The target is a DUF2314 domain-containing protein from Bacillus, or possibly one domain of it, with this sequence: MTWYLDNVYELNKEAPYTFYLPSSEVLEKLKVGDLVKLIFVSKNEEEDGFNGERMWVEIIERNEKKFVGELSNEPYRLDLKIGDKISFGMENICGARRSRVSNAGA

The starting binder is a nanobody: QVQLVESGGGLVQTGGSLRLSCAASGRTISNYVMGWFRQAPGKEREFVSSISWIGGSTFYANSVKGRFTISRDNAKNTVYLQMNSLKAEDTAVYYCAADDGSGFPYIREELYEYWGQGTQVTVSS

Backbone model:
């Protein structure tokens, strides 16, 4: 594996005034179909300074604080593709959005 | 937090040209994927164009290919949409959108985190 997911709790601890976490309310409500943003860190150092990328992942499974999702945007450089399955925890989530709502009303 | 403000909209005749600007503030957008979307009255918002953060890759909706050009000026923290050979069907509110992902340009609107308020473009015959 040529990459790993960054720990956003550590990033927030290092930069508490500039790197914010999603609220606990948002994280508690995450469900299948929601989008989360994860930080993919490259294990390879590049001459041009590339060290990773932030990408969206659609949740396809949740078990308490552990998730499985599918990559939802094409990577710039990392060896991944749209639809790849990504396992992650709450400590990996730097952003969240509700997926597109069905056109059918409740 | 990023604030996006579109400008350059207006009334233009069929066949004319118009350049939209999207000025960003709060953070630099040099490493953001940027996009343009539009919404005509009574229709769903649709993708127009997007550009990657290095300025290499661009995507265009088929309806605008060859007529519209997306570009960015990182020194001005601004993205442009040059619209040539305008048609009546180009009439819409145009929205600028941004996301701090580092992948290729996106076409799905739900992947963009930040949005401007829109600027009206009206193409009269």
């Amino acid at each position: 594996m040529t990459w790993y997911l960054d720990n956003v709790y550590e990033l927030n601890k290092e930069a508490p005034y500039t790197f914010y976490l999603p609220s606990s309310e948002v994280l508690e409500k995450l469900k299948v179909g929601d989008l989360v943003k994860l930080i993919f860190v490259s294990k390879n150092e590049e001459e041009d300074g590339f060290n990773g990328e932030r990408m969206w992942v659609e949740i396809i499974e949740r078990n308490e604080k552990k998730f499985v999702g599918e990559l939802s945007n094409e990577p710039y450089r990392l060896d991944l593709k749209i639809g790849d399955k990504i396992s992650f925890g709450m400590e990996n989530i730097c952003g969240a959005r509700r997926s597109r709502v069905s056109n059918a009303g409740a | 937090q990023v604030q996006l403000v579109e400008s350059g909209g207006g009334l233009v005749q069929t066949g004319g040209s118009l350049r939209l600007s999207c000025a960003a503030s709060g953070r630099t957008i040099s490493n953001y994927v940027m996009g343009w979307f539009r919404q005509a009255p009574g229709k769903e918002r649709e993708f127009v164009s997007s550009i990657s953060w290095i300025g290499g890759s661009t995507f265009y909706a088929n309806s605008v290919k060859g007529r519209f050009t997306i570009s960015r000026d990182n020194a001005k923290n601004t993205v442009y949409l040059q619209m040539n050979s305008l048609k009546a069907e180009d009439t819409a509110v145009y929205y600028c959108a941004a996301d701090d992902g580092s992948g290729f340009p996106y076409i799905r609107e739900e992947l963009y985190e930040y949005w401007g308020q829109g600027t009206q473009v009206t193409v009269s015959s």

The site centers on the target's Trp56. Around it lie nonpolar Leu35, basic Lys37, Arg54 and Arg97, acidic Glu53, and a loop running from Ser72 to Tyr76. The nanobody meets this surface mainly through CDR3, while its Ile54, in CDR2, rests against target Tyr76. Every structure and outcome described here comes from computation rather than experiment.

The first round makes three CDR3 mutations: threonine in place of Ser102, alanine in place of Gly103 and phenylalanine in place of Tyr106. The variant ranks worse than the starting design, which remains the running best. Ser102 lies against target Glu53, Gly103 skims the target loop, and Tyr106 touches target Trp56 and Asn73. The variant cannot be placed reliably on the target. The added methyl groups may crowd a close fit, but the lost hydroxyl could also matter.

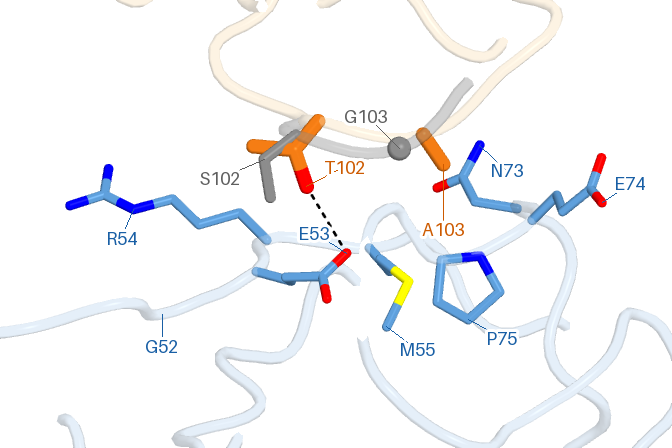
Threonine in place of Ser102 and alanine in place of Gly103 near target Glu53, Arg54 and Asn73, with old side chains gray, new ones orange and target residues blue. The close-ups each come from a single predicted structure, whose polar contacts are dashed; the description keeps to bonds found in a majority of the models.

With tyrosine in place of Leu111 in CDR3, the design ranks better and becomes the running best. The leucine touches target Leu35, Trp56 and Ser72, and its backbone hydrogen-bonds to Trp56. Tyrosine keeps the packing on Trp56 and hydrogen-bonds to the side chain and backbone of Ser72. Elsewhere, binder Ile54 gains contact with target Phe50, and binder Asp99 loses its hydrogen bond to Trp56. An aromatic ring with a polar tip plausibly suits a spot between an indole and a serine.

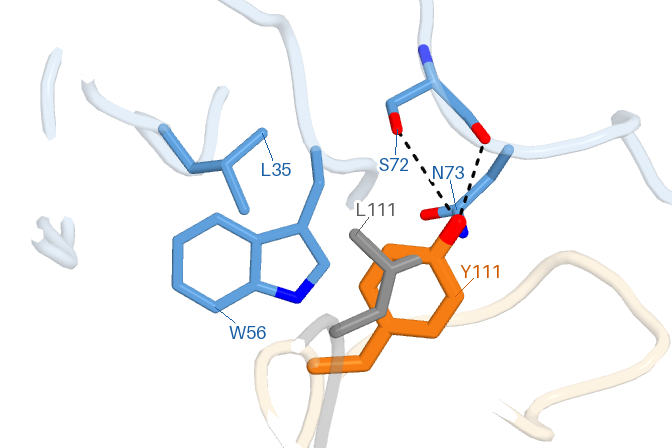
Tyrosine in place of Leu111, with target Leu35, Trp56, Ser72 and Asn73.

Serine in place of Ile54 in CDR2 comes next, with arginine in place of Phe104 and methionine in place of Tyr111 in CDR3. This combination is expected to be a weaker binder and is dropped. In the running best, Ile54 meets target Phe50 and Tyr76, Phe104 meets Glu74 and Tyr76, and Tyr111 meets Trp56 and Ser72. No dependable complex emerges with all three changed, and their effects cannot be separated.

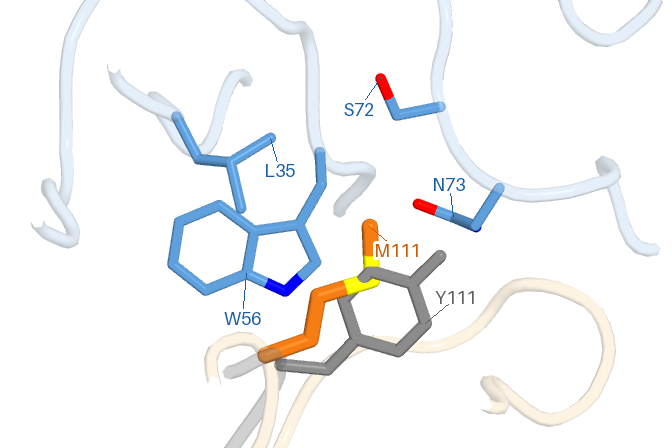
Methionine in place of Tyr111, beside target Leu35, Trp56, Ser72 and Asn73.

The fourth round puts serine in place of Asp99, tyrosine in place of Gly101 and phenylalanine in place of Tyr111, all in CDR3. The result ranks far better, and all three mutations are carried forward. Ser99 gives up a salt bridge to target Lys37. Where the glycine only grazed target Lys37 and Arg54, Tyr101 lies against Trp56 and Asn73. Phe111 loses the hydrogen bonds to target Ser72 but nestles among Leu35, Trp56, Ser72 and Asn73, its backbone bonding to Trp56.

The binder's Glu110 and Glu113 also gain packing on target Leu35 and Trp56 respectively, and its Ser102 backbone bonds to target Asn73. Fuller enclosure of the tryptophan is a likely source of the gain, though no single mutation can be credited.

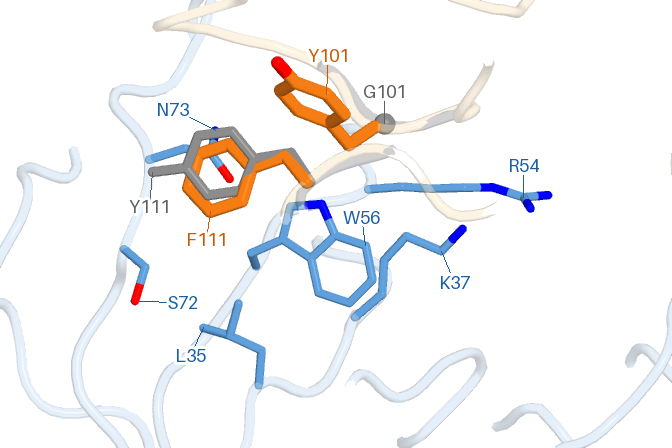
Phenylalanine in place of Tyr111 and tyrosine in place of Gly101, around target Leu35, Trp56 and Asn73.

Alanine in place of Glu110, in CDR3, is expected to give a much weaker binder, so the glutamate stays. It leans on target Leu35 and hydrogen-bonds through its backbone to target Arg97. Alanine could still make that bond, yet the variant's position on the target is uncertain. The side chain therefore seems to matter, perhaps for its packing or its negative charge near the arginine.

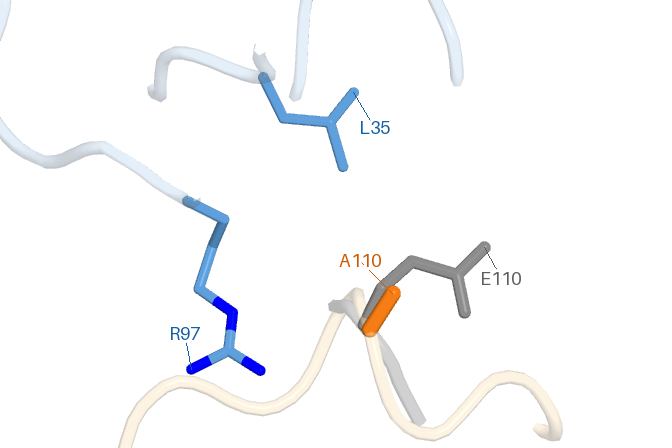
Alanine in place of Glu110, laid onto the earlier design's pose beside target Leu35 and Arg97.

The sixth round combines glutamine in place of Ser102, aspartate in place of Gly103 and tyrosine in place of Phe111. It ranks far worse and is set aside. Ser102 is closely fitted, hydrogen-bonding to target Glu53 and pairing backbone to backbone with Arg54, while Gly103 passes near Glu53 and Glu74. Extra bulk and an acid between two acids could both be costly, as could disturbing Phe111 on target Trp56. Without a reliable model of the complex, these remain conjectures.

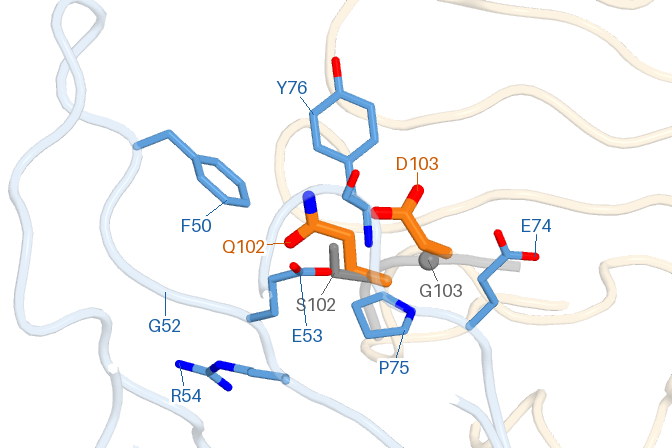
Glutamine in place of Ser102 and aspartate in place of Gly103, superimposed on the earlier pose near target Glu53, Arg54 and Glu74.

Asparagine in place of Asp100, together with glutamate in place of Ser102, ranks far worse than the running best, and neither is kept. Asp100 forms salt bridges from CDR3 to target Lys37 and Arg54, which a neutral amide cannot do. Glutamate at 102 would bring a like charge next to target Glu53. Either mismatch might explain why no convincing binding mode is found.

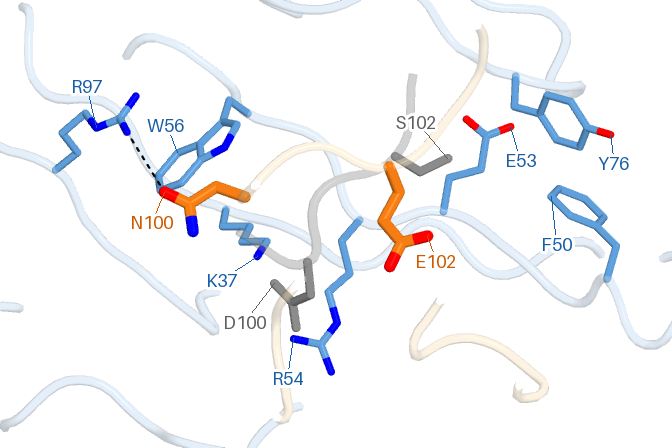
Glutamate in place of Ser102 and asparagine in place of Asp100, with target Lys37, Glu53 and Arg54.

The eighth round has glycine in place of Tyr112, in CDR3. A much weaker binder is expected, and the tyrosine is retained. Its contact is a backbone hydrogen bond to target Arg97, which does not explain why the variant loses a well-defined placement. The ring may support the shape of CDR3, or glycine may leave the backbone too flexible.

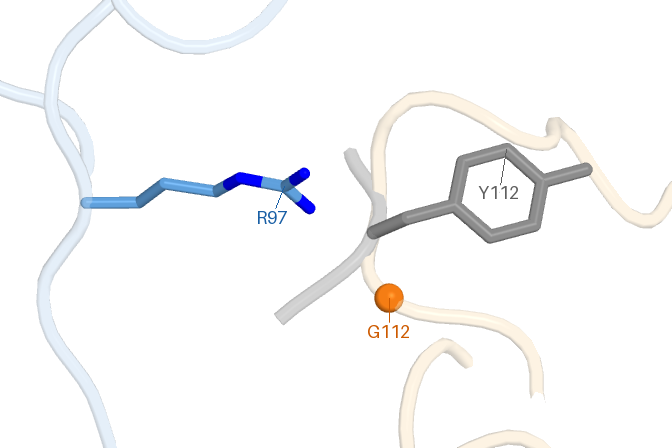
Glycine in place of Tyr112, next to target Arg97.

On its own, asparagine in place of Ser102 ranks worse, leaving the running best unchanged. The asparagine still touches target Glu53, keeps the backbone bonds to Arg54 and Asn73, and adds a side-chain bond to the Arg54 backbone. It loses the serine's hydrogen bond to Glu53, however. A small hydroxyl appears to fit here better than a longer amide.

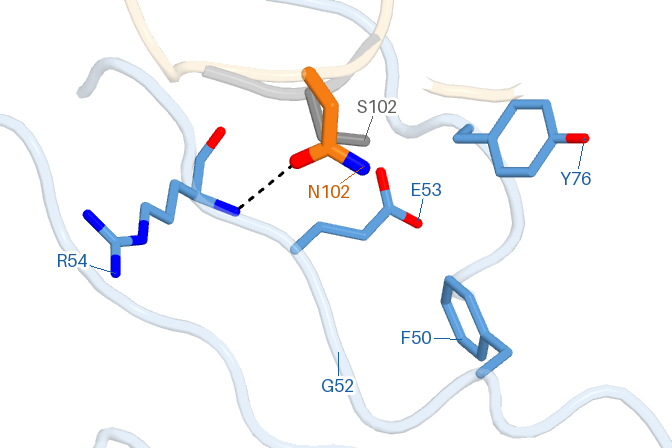
Asparagine in place of Ser102, among target Phe50, Glu53, Arg54 and Tyr76.

With asparagine in place of Tyr101, the nanobody is expected to be a far weaker binder, and the mutation is discarded. Asn101 still touches target Trp56 and replaces packing on Asn73 with a hydrogen bond. Binder Ser102 meanwhile loses its backbone bond to Asn73 and gains a bond to the backbone of target Arg54. The new polar contacts apparently cannot make up for the broad face of the ring.

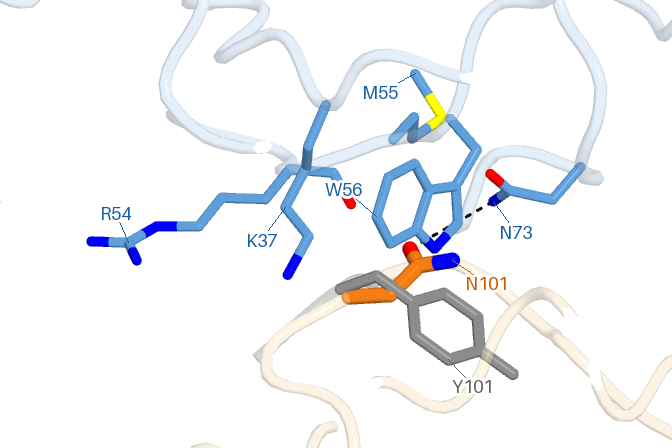
Asparagine in place of Tyr101, with target Arg54, Trp56 and Asn73.

The eleventh round brings leucine in place of Ile54, tyrosine in place of Ser102 and arginine in place of Phe104. This design ranks far worse and goes no further. The original residues cover target Phe50 and Tyr76 and bond to Glu53, Arg54, Asn73 and Glu74; their replacements yield no trustworthy complex. Tyrosine may be too large for the serine's niche, although its effect is not isolated.

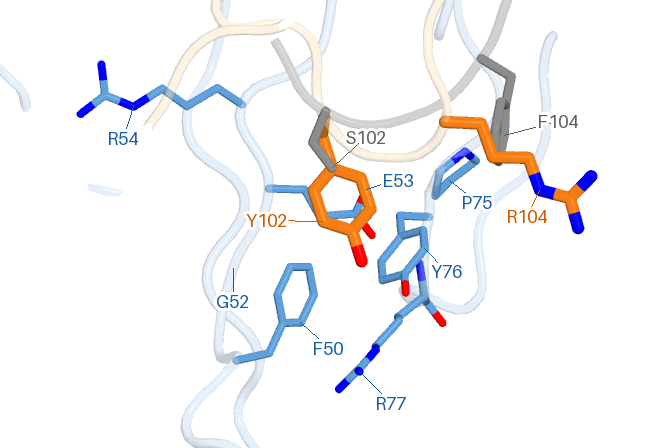
Tyrosine in place of Ser102 and arginine in place of Phe104, overlaid on the earlier pose near target Phe50, Glu53 and Tyr76.

Serine in place of Tyr101 ranks far worse, so the tyrosine remains. So short a side chain is unlikely to span target Trp56 and Asn73 as the ring does, and the prediction settles on no clear arrangement. Like the asparagine result, this suggests that the tyrosine offers more than a polar group.

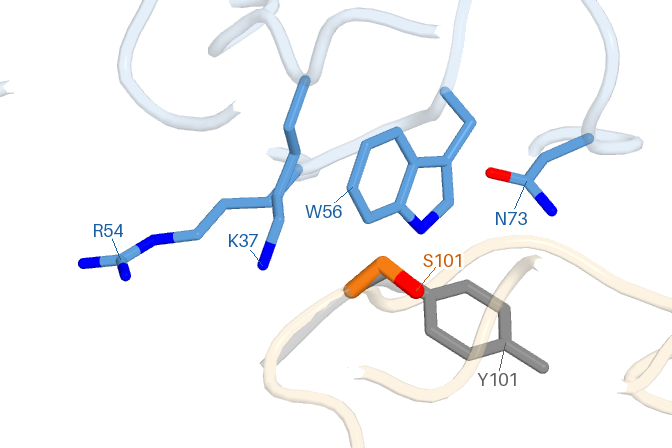
Serine in place of Tyr101, near target Lys37, Arg54, Trp56 and Asn73.

Glycine in place of Tyr101 is then paired with isoleucine in place of Phe104. The pair is expected to make a weaker binder and is not adopted. Glycine gives up the packing on target Trp56 and Asn73, while Ile104 keeps the backbone bond to Glu74 and the contact with Tyr76 but no longer packs against Glu74. Binder Ser102 and Phe111 also lose contacts with Asn73. However, binder Tyr106 now meets Trp56 and Asn73, and binder Trp53 reaches target Phe50. This compensation may be why the setback is milder than with serine or asparagine at 101.

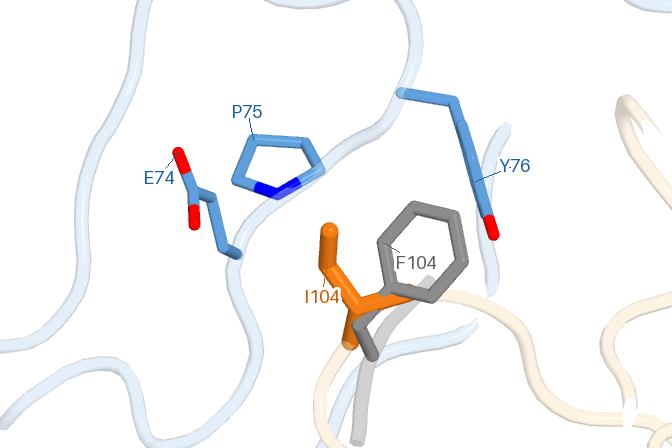
Isoleucine in place of Phe104, beside target Glu74, Pro75 and Tyr76.

The fourteenth round sets leucine in place of Arg27, in CDR1, and tyrosine in place of Phe104. It ranks worse, and the running best stands. Tyr104 reproduces the phenylalanine's contacts with target Glu74 and Tyr76. Arg27 rests on target Thr18 and hydrogen-bonds to its backbone, whereas leucine makes no lasting contact, and the binder's Gln1 also leaves target Tyr20. The visible losses point to this outlying patch, without ruling out a cost at 104.

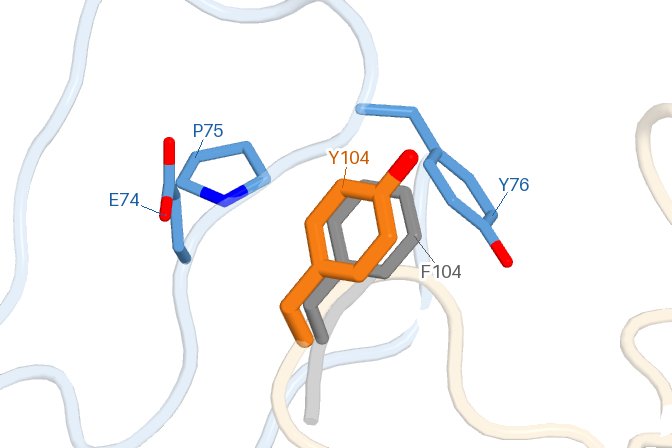
Tyrosine in place of Phe104, beside target Glu74, Pro75 and Tyr76.

Glutamine in place of Arg27, tyrosine in place of Asp100 and aspartate in place of Glu110 together are expected to produce a much weaker binder, and none is kept. They alter the residue on target Thr18, remove the charge paired with Lys37 and Arg54, and shorten the side chain lying on Leu35. The modelled complex is too uncertain to show which matters most.

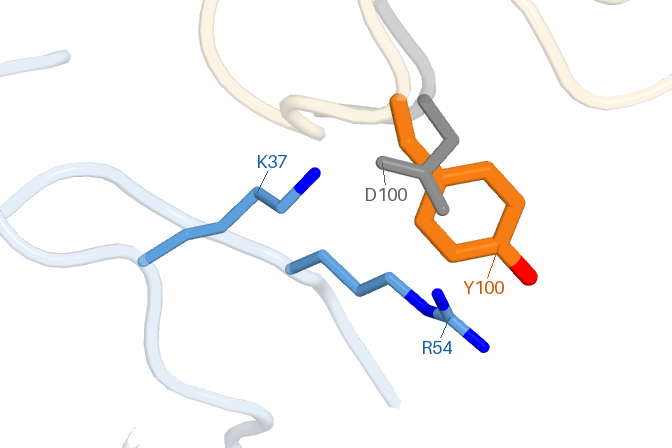
Tyrosine in place of Asp100, laid onto the earlier pose by target Lys37 and Arg54.

The sixteenth round places arginine in place of Phe104 and aspartate in place of Ile107, both in CDR3. The design ranks far better and becomes the running best. Arg104 keeps the backbone bond to target Glu74 but loses the ring's packing on Glu74 and Tyr76, and neither residue at 107 touches the target consistently. Binder Gly103 takes over from Ser102 in bonding to target Asn73, while Ser102 stops packing on Glu53 and Phe111 on Asn73.

These contacts do not account for so large a gain. Attraction between the arginine and the target's nearby acids is one possibility, and a better-formed or better-solvated CDR3 is another. Arg104 also appears in two combinations that rank worse, so it cannot be called beneficial by itself.

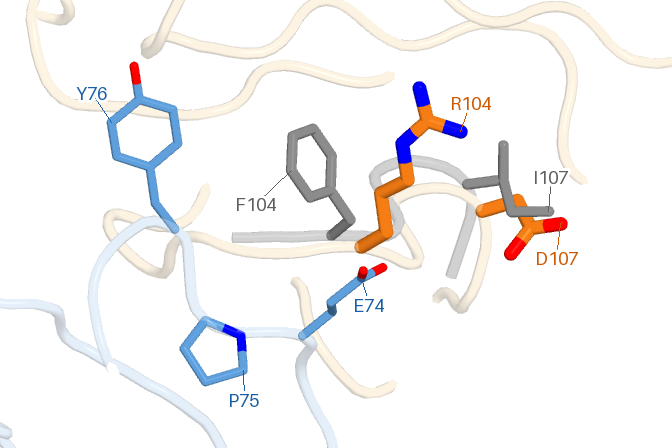
Arginine in place of Phe104 and aspartate in place of Ile107, with target Glu74, Pro75 and Tyr76.

This design is the best overall, ranking far better than the start, with a confidently predicted interface. It carries Ser99, Tyr101, Arg104, Asp107 and Phe111: QVQLVESGGGLVQTGGSLRLSCAASGRTISNYVMGWFRQAPGKEREFVSSISWIGGSTFYANSVKGRFTISRDNAKNTVYLQMNSLKAEDTAVYYCAASDYSGRPYDREEFYEYWGQGTQVTVSS

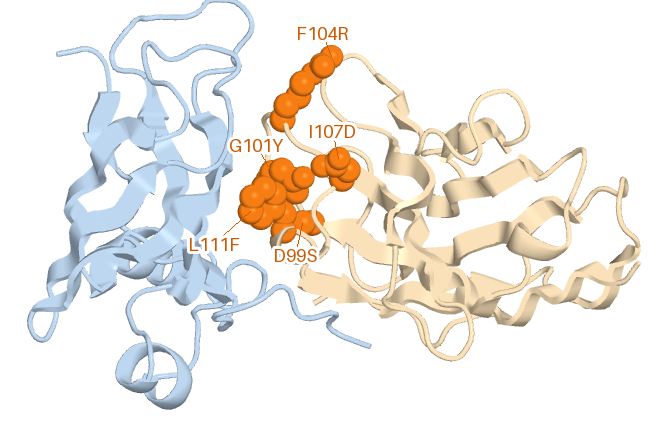
The whole final complex, with the target pale blue, the binder pale orange and the side chains that differ from the start as orange spheres.

Against this target, the predictions favor a CDR3 that surrounds Trp56 with aromatic rings, here tyrosine at 101 and phenylalanine at 111. They also favor acids facing the target's basic residues: binder Asp100 pairs with Lys37 and Arg54, binder Glu113 pairs with Lys37 while touching Trp56, and binder Glu110 lies on Leu35 beside Arg97. Positions 102 to 104 bond through their backbone to target Arg54, Asn73 and Glu74, and do best with serine at 102, probably glycine at 103, and arginine at 104 when accompanied by aspartate at 107. At the margins, binder Trp53 and Ile54 cover target Phe50 and binder Arg27 holds target Thr18, though none of these is tested alone.

The predictions disfavor small polar residues at 101, larger residues at 102, and stripping the side chain from 110 or 112. Combinations that remove the charge at 100 or enlarge 103 also rank worse.